# Reading a minibinder's interface with a DUF1922 protein

The starting binder covers two stretches of its target, a DUF1922 domain-containing protein from a Euryarchaeota archaeon. One lies toward the N-terminus. The other, mostly near the C-terminus, mixes helix, strand and loop, with charged side chains beside exposed hydrophobic ones. The binder has 94 residues and two main helices.

Target sequence: MSRYGLVLCPFCATPLAADLRKKSMTCVCGKSIDLLRLKPRFTSDSPSEVAEAVAQAKVQTTEGKMMKPSMSKPRSRIGRMALRAREIKDTRERLTYIALELTRLKGEFGVEELAKVHELLGKETPSDMLVMMRENGIVFESGKGKYRSV

Starting binder: SNLQKAQIIEMILDDLAEKMGHHPQALKGMKEVYEDRVAEIRNSKDPKHGGKGKKELIRKAEKRYEKNVKRKLQQMKDLVLKHMRDIIKTINRP

Folding the sequences together gives this model.
């Protein structure tokens, strides 16, 4: 799950940029917002992308268009990510994408997660992928045998 | 609002601080891979790896490591510059 998101204040409907790792935030209206109860309308690991989404939402509310919370939960799979990774021709770029997506899906990963990617990708072995990721500075060790994308 | 701008700038700075913490740890991993590769070459019993062959392989491993470190340092510089540009853009929003 991405760290940042566009939320709407439940008290004044103002579009806000939120750090979704926090339990709450203060709206410009002064009210404290429970982020655990809200579903974000848009999420990203880039705070500037969320800032753009907030700006766009403010333009749309001026035009009378409302954005409303969604009840659906996001779904993602290592298999679908691996198929998209297969289309990336440059090896360093492909490994960067894999590390980023595994970090987003699992928080941290190791050879076991890379083995699942390898089953569909069919290129570098899981161990070779990890060595290449480390050698190129794509990942860091976040625990014993566990890694995260930078 | 200026309050929202301040909140967004704080988010950008927090994001930069977290990501900058990851790159030194990645550099440590890069050094470990390089050192393991050099040790593997030095301990090789492959007949094709005579003294001069090992020296050349170690030199190539060192050159690859230096290239990767230079790339990582440039990535760190680019990361800072990107976050600074995003802060300036936020300040300048109407």
């Amino acid at each position: 799950m991405s760290r940042y998101g566009l939320v709407l204040c439940p008290f004044c409907a103002t579009p806000l940029a939120a750090d979704l790792r926090k339990k709450s935030m203060t709206c410009v209206c002064g009210k404290s917002i429970d982020l655990l109860r809200l579903k974000p309308r848009f999420t990203s690991d880039s705070p500037s992308e969320v800032a753009e989404a907030v700006a766009q939402a403010k333009v749309q509310t001026t035009e009378g268009k409302m954005m409303k919370p969604s009840m659906s939960k996001p779904r993602s799979r290592i298999g679908r990510m691996a198929l998209r990774a297969r289309e990336i021709k440059d090896t360093r770029e492909r490994l960067t994408y894999i590390a980023l997506e595994l970090t987003r899906l699992k928080g941290e990963f190791g050879v076991e997660e890379l083995a699942k990617v390898h089953e569909l990708l069919g290129k570098e072995t899981p161990s070779d992928m990890l060595v290449m990721m480390r050698e190129n500075g794509i990942v860091f060790e976040s625990g014993k045998g566990k890694y995260r994308s930078v | 609002s200026n309050l929202q701008k301040a909140q967004i700038i704080e988010m950008i700075l927090d994001d930069l601080a977290e990501k900058m913490g990851h790159h030194p740890q990645a550099l440590k991993g890069m050094k470990e891979v390089y050192e393991d590769r050099v040790a593997e070459i030095r301990n090789s019993k492959d007949p094709k790896h005579g003294g001069k062959g090992k020296k050349e392989l170690i030199r190539k491993a060192e050159k690859r490591y230096e290239k990767n470190v230079k790339r990582k340092l440039q990535q760190m510089k680019d990361l800072v510059l990107k976050h600074m540009r995003d802060i300036i853009k936020t300040i300048n929003r109407p």

All structures and binding changes here are computed from modelled interfaces, not measured. Each variant is compared with its parent, the best design so far.

## The charged edge and the binder's helices

Problem: Binder Glu32 forms a salt bridge with target Arg134 but lies near target Glu141. Binder Arg71 hydrogen-bonds to target Asn136 and rests against the like-charged Arg92. Is the target predicted to be bound less tightly after Glu32 to Lys and Arg71 to Lys?

Solution: Yes, less tightly, so the parent stays. The binder shifts, Lys32 only grazes Arg134, and Lys71 remains against Arg92 without the hydrogen bond. Either mutation could be responsible.

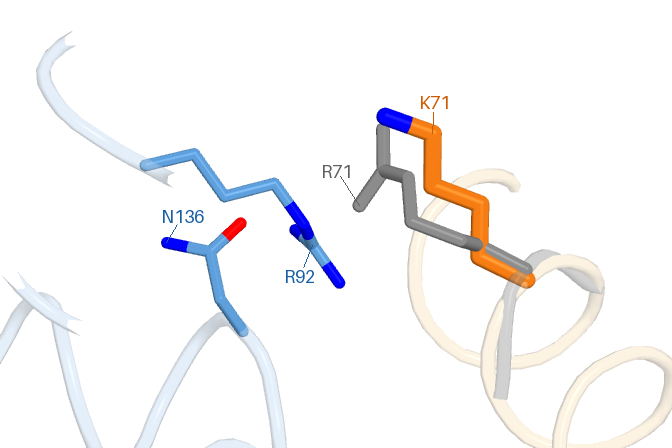
Arg71 to Lys, with the old side chain in gray, the new in orange, and target Arg92 and Asn136 in blue. Here and below, any dashes link polar atoms that lie close in one sampled model; the description keeps to bonds found in a majority of the models.

Problem: Is changing that salt-bridging Glu32 to Gln, by itself, good or bad for predicted binding?

Solution: Neither, and the parent is kept. Gln32 hardly reaches target Arg134. Losing the bridge may be offset by ending the repulsion from target Glu141.

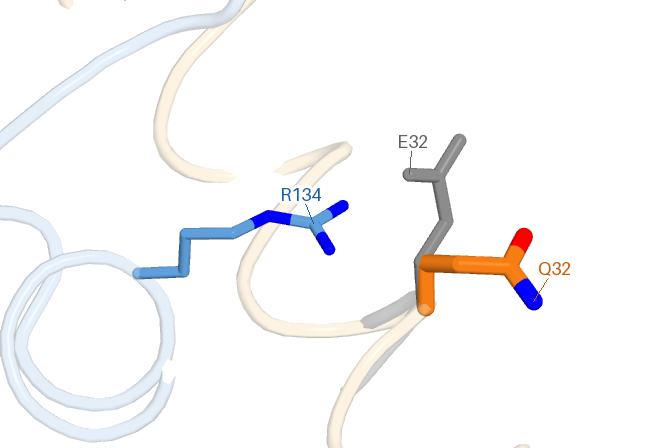
Glu32 to Gln, beside target Arg134.

Problem: Binder Gly21 in the first helix and Lys52 in the second make no steady target contact. Does a variant with Gly21 to Asn and Lys52 to Leu at least match the parent's predicted binding?

Solution: Yes, and surpasses it, becoming the parent. Neither new residue holds the target, so contacts do not explain the gain.

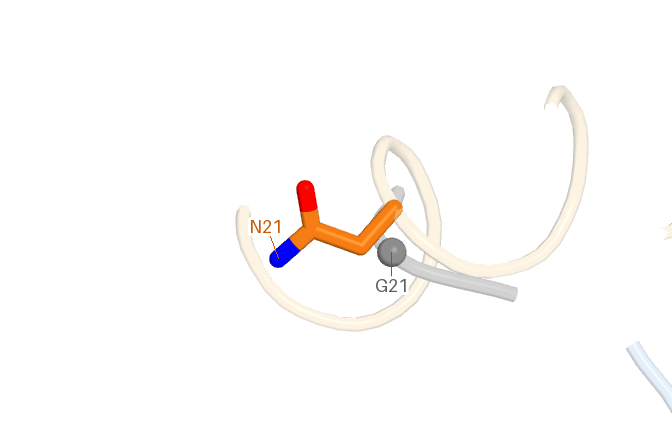
Gly21 to Asn, with no target residue close enough to draw.

## Around target Phe140 and Gly137

Problem: Binder His22 packs against target Phe140 and Val150, while binder Lys82 brushes target Ser46. Is the variant with His22 to Asp and Lys82 to Glu a stronger predicted binder?

Solution: No, it is weaker and is dropped. Neither acid makes steady contact. Binder Asp15 also loses its hydrogen bond to target Tyr4, and binder Glu18 its salt bridge to target Arg148. A short, charged Asp probably covers hydrophobic surface poorly, though Glu82 may contribute.

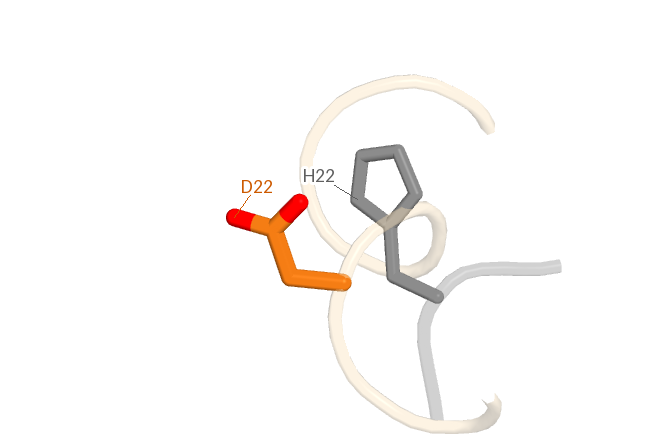
His22 to Asp, with the old binder laid onto the new pose and no target residue close enough to draw.

Problem: Binder Ile8 touches target Ala51, and binder Met30 lies against target Asn136 and Gly137. What would you expect from Ile8 to Leu with Met30 to Leu?

Solution: Expect weaker binding, so the parent stands. Leu8 still meets Ala51, but Leu30 loses contact. Although the binder's N-terminal end gains contacts, its His22 and His23 leave target Phe140 and Val150. Branched Leu may lack the reach of flexible Met.

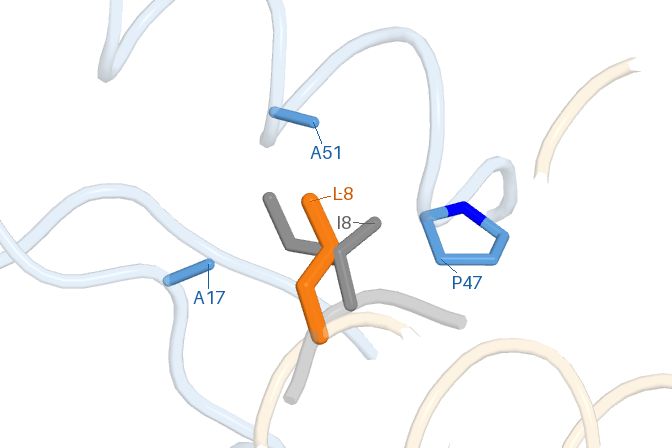
Ile8 to Leu, with target Ala17, Pro47 and Ala51.

Problem: Binder Gly29, in the first helix, just touches target Arg134. Does the model have the target bound less tightly after Gly29 to Arg?

Solution: Yes, far less tightly, and the mutation is discarded. No reliable pose emerges. A large side chain probably crowds a close approach, and this one also brings positive charge toward Arg134.

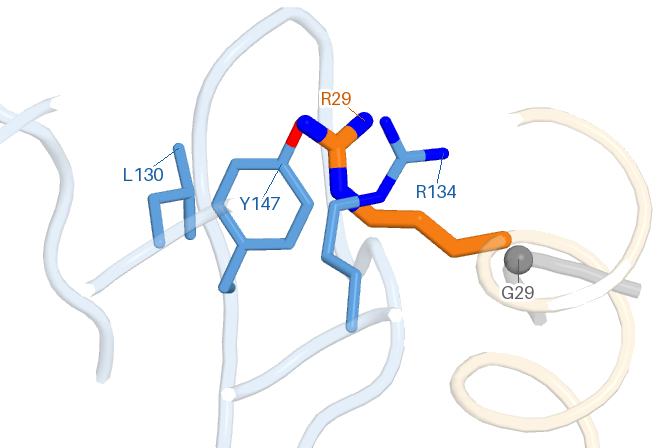
Gly29 to Arg, laid onto the parent's pose, with target Leu130, Arg134 and Tyr147.

Problem: Binder Ala26 sits against target Gly137. Arg93, in the binder's tail, touches target Ala51 and pairs with Glu52. Are Ala26 to Glu and Arg93 to Ala good or bad for predicted binding?

Solution: Very bad, and the parent remains. Neither new residue makes steady contact, and binder His22 and His23 again leave target Phe140 and Val150, despite gains at the binder's N-terminal end. Glu may be too large and charged for the space at 26, though the tail's lost salt bridge could matter too.

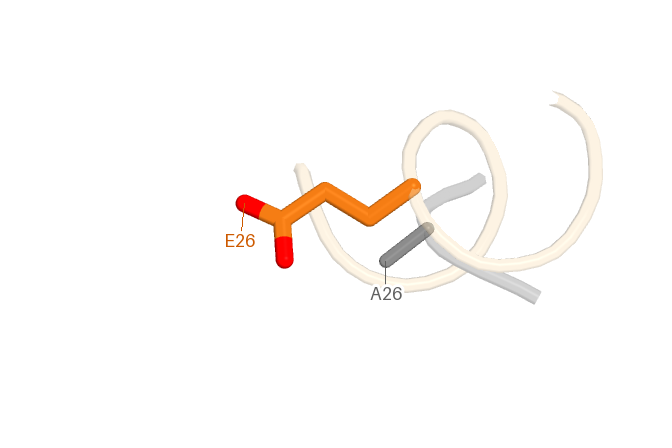
Ala26 to Glu, with the old binder laid onto the new pose and no target residue close enough to draw.

Problem: At the same two positions, do Ala26 to Gly and Arg93 to Lys give a predicted binder at least as good as the parent?

Solution: No, it falls far short and is set aside. Gly26 only skims target Arg134, Gly137, Val139, Phe140 and Val150, and Lys93 makes no steady contact. Ala's methyl group may fit snugly while supporting the helix, but neither variant separates position 26 from 93.

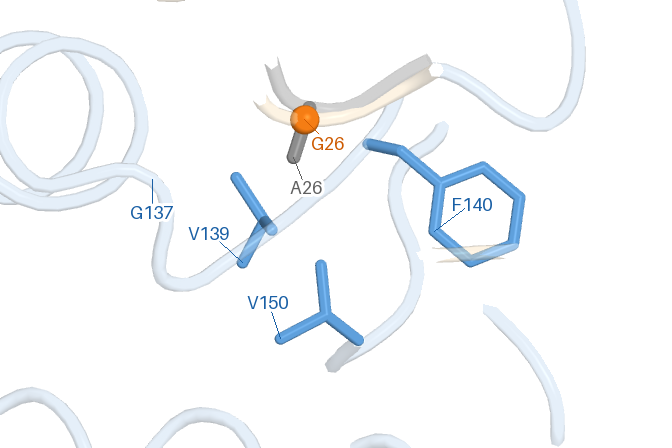
Ala26 to Gly, with target Gly137, Val139, Phe140 and Val150.

Problem: Binder Lys72 lies against target Gly137 and hydrogen-bonds to its backbone, while binder Arg71 meets target Arg92 and Asn136. Does Arg71 to Lys with Lys72 to Leu make a stronger predicted binder?

Solution: No, a much weaker one, which is dropped. Lys71 stays against Arg92 but again loses the bond to Asn136. Leu72 scarcely reaches Gly137, and binder Ala26 loses it too. Leu's side chain cannot donate a hydrogen bond, which plausibly adds to the cost.

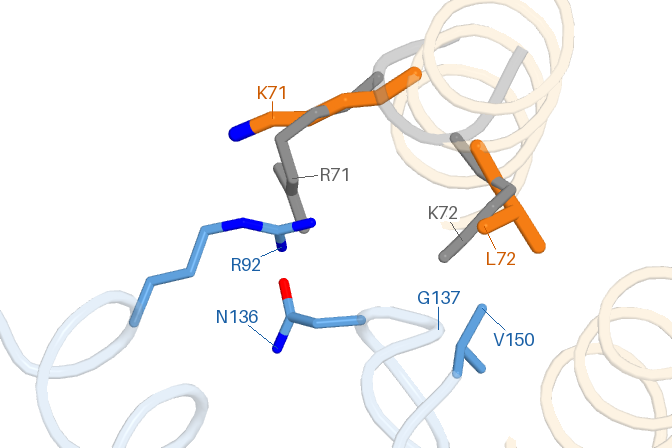
Arg71 to Lys and Lys72 to Leu, with target Arg92, Asn136, Gly137 and Val150.

Problem: Binder His22 covers target Phe140 and Val150, and binder Arg64 forms a salt bridge with target Glu135. What would you expect from His22 to Val with Arg64 to Asn?

Solution: Expect much weaker binding, leaving the parent in place. The model finds no convincing pose. Val, like Asp, lacks His's flat ring, and Asn lacks Arg's reach and charge; either loss might be to blame.

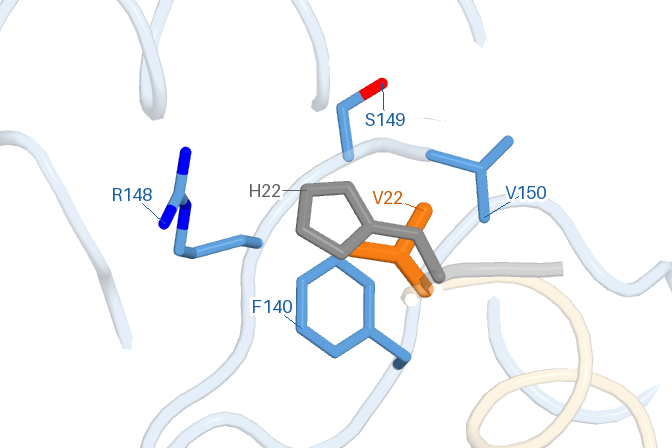
His22 to Val, laid onto the parent's pose, with target Phe140, Arg148, Ser149 and Val150.

## Along the binder's first helix

Problem: Binder Pro24 has no steady target contact. Is the target predicted to be bound less tightly after Pro24 to Leu?

Solution: No, more tightly, and this becomes the parent. Leu24 makes no steady contact either. Binder Gln4, Gln7 and Met11 gain contacts with target Val28, Thr26 and Ala18, respectively, while binder Glu18 loses target Arg148 and binder His22 loses target Val150. Proline disrupts helical hydrogen bonding, so replacing it may steady the helix.

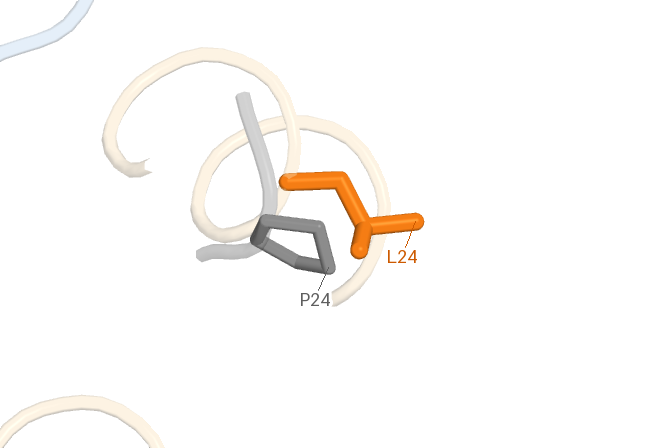
Pro24 to Leu, with no target residue close enough to draw.

Problem: Binder Met11 nestles against target Tyr4, Ala17, Ala18 and Pro47, and binder Ile12 also touches Pro47. Are Met11 to Ile and Ile12 to Glu good or bad for predicted binding?

Solution: Good, and both carry forward. Neither new residue makes steady contact, and binder Ile8 lets go of target Ala51. Lost contacts do not explain a gain, but they suggest this N-terminal patch of the target is dispensable.

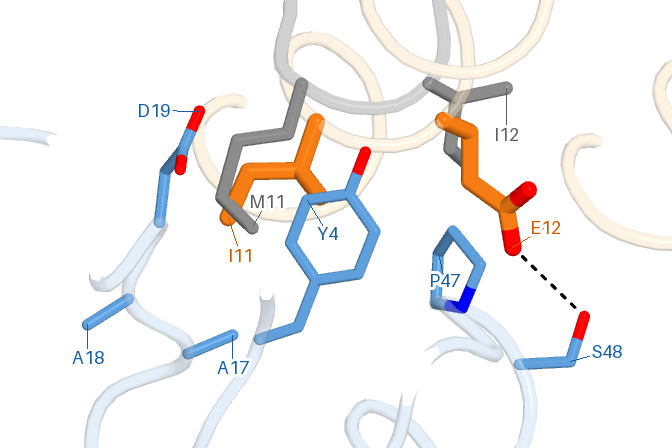
Met11 to Ile and Ile12 to Glu, with target Tyr4, Ala17, Ala18, Asp19, Pro47 and Ser48.

Problem: Binder Gln25 rests on target Phe140, and binder Gly29 grazes target Arg134. Does Gln25 to Ile with Gly29 to Tyr at least equal the parent's predicted binding?

Solution: No, it falls far short and is discarded. Tyr29 takes over Phe140 and Val150 on the target, and Ile25 moves to Val150. Binder His22 and His23 lose those partners, and binder Glu32 its bridge to Arg134. As with Arg, bulk at 29 probably disturbs the helix's seating.

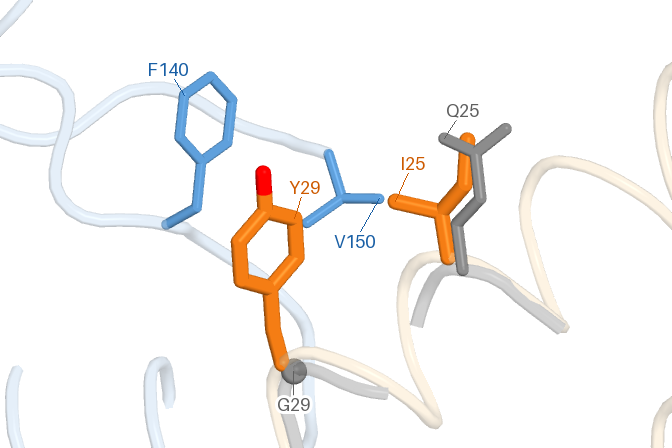
Gln25 to Ile and Gly29 to Tyr, with the old binder laid onto the new pose, beside target Phe140 and Val150.

Problem: Binder Gln4, in the opening loop, now has no steady contact, and Gln25 still rests on target Phe140. Does Gln4 to Asn with Gln25 to Ile make a stronger predicted binder?

Solution: Yes, stronger, and it becomes the parent. Asn4 stays clear of the target, Ile25 lies against Phe140, and binder Ala26 trades target Gly137 for Phe140. Hydrophobic Ile likely suits the aromatic ring, though its effect is not isolated. This points to Tyr29 as the previous variant's trouble.

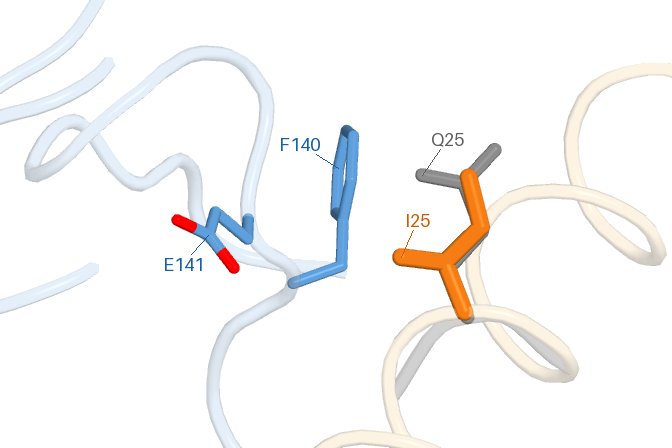
Gln25 to Ile, with target Phe140 and Glu141.

## At target Val150 and Glu135

Problem: Binder His23 touches target Val150, and binder Asn68 hydrogen-bonds to the backbone of target Glu135. What would you expect from His23 to Met with Asn68 to Gln?

Solution: Expect weaker binding, so neither is kept. Met23 still meets Val150, while Gln68 instead lies against and hydrogen-bonds to target Asn136. Its extra length may spoil the backbone bond, although Met23 could share the blame.

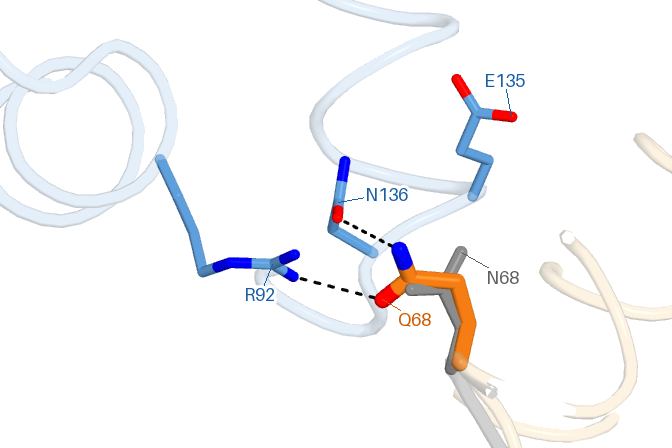
Asn68 to Gln, with target Arg92, Glu135 and Asn136.

## The whole interface

The best design carries Gln4 to Asn, Met11 to Ile, Ile12 to Glu, Gly21 to Asn, Pro24 to Leu, Gln25 to Ile and Lys52 to Leu. It is predicted to bind far better than the start, through a confidently modelled interface that leaves the target's N-terminal stretch free.

Final binder: SNLNKAQIIEIELDDLAEKMNHHLIALKGMKEVYEDRVAEIRNSKDPKHGGLGKKELIRKAEKRYEKNVKRKLQQMKDLVLKHMRDIIKTINRP

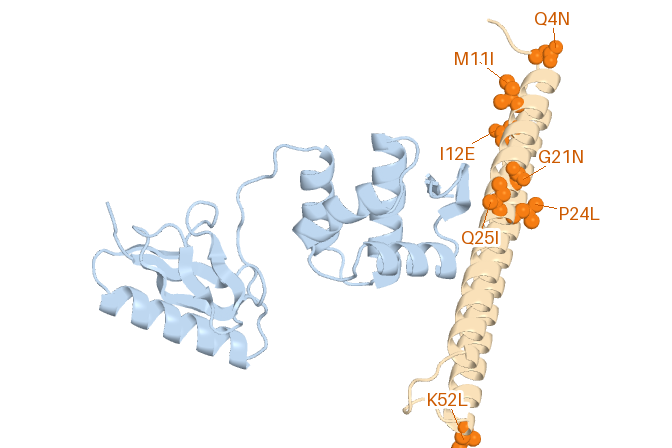
The final complex, with the target pale blue, the binder pale orange and mutated side chains as orange spheres.

The predictions favor a binder centered on target Arg134 through Phe140, plus Val150. Binder His22, hydrophobic Ile25 and small Ala26 cover Phe140, with His23 on Val150. Flexible Met30 lies against target Gly137, and Val33 against target Arg134 and Glu135.

On the second helix, they favor positive Arg64 for target Glu135, and hydrogen-bond donors Asn68 and Lys72 for the backbones of target Glu135 and Gly137. Arg71 stays against target Arg92 despite their like charges. Binder position 32 accepts Glu or Gln, and Leu is preferred to Pro at 24.

They argue against bulk at binder position 29 and, less certainly because those mutations came in pairs, against resizing Ala26, removing His22's ring or giving up the hydrogen bonds to the target's backbone.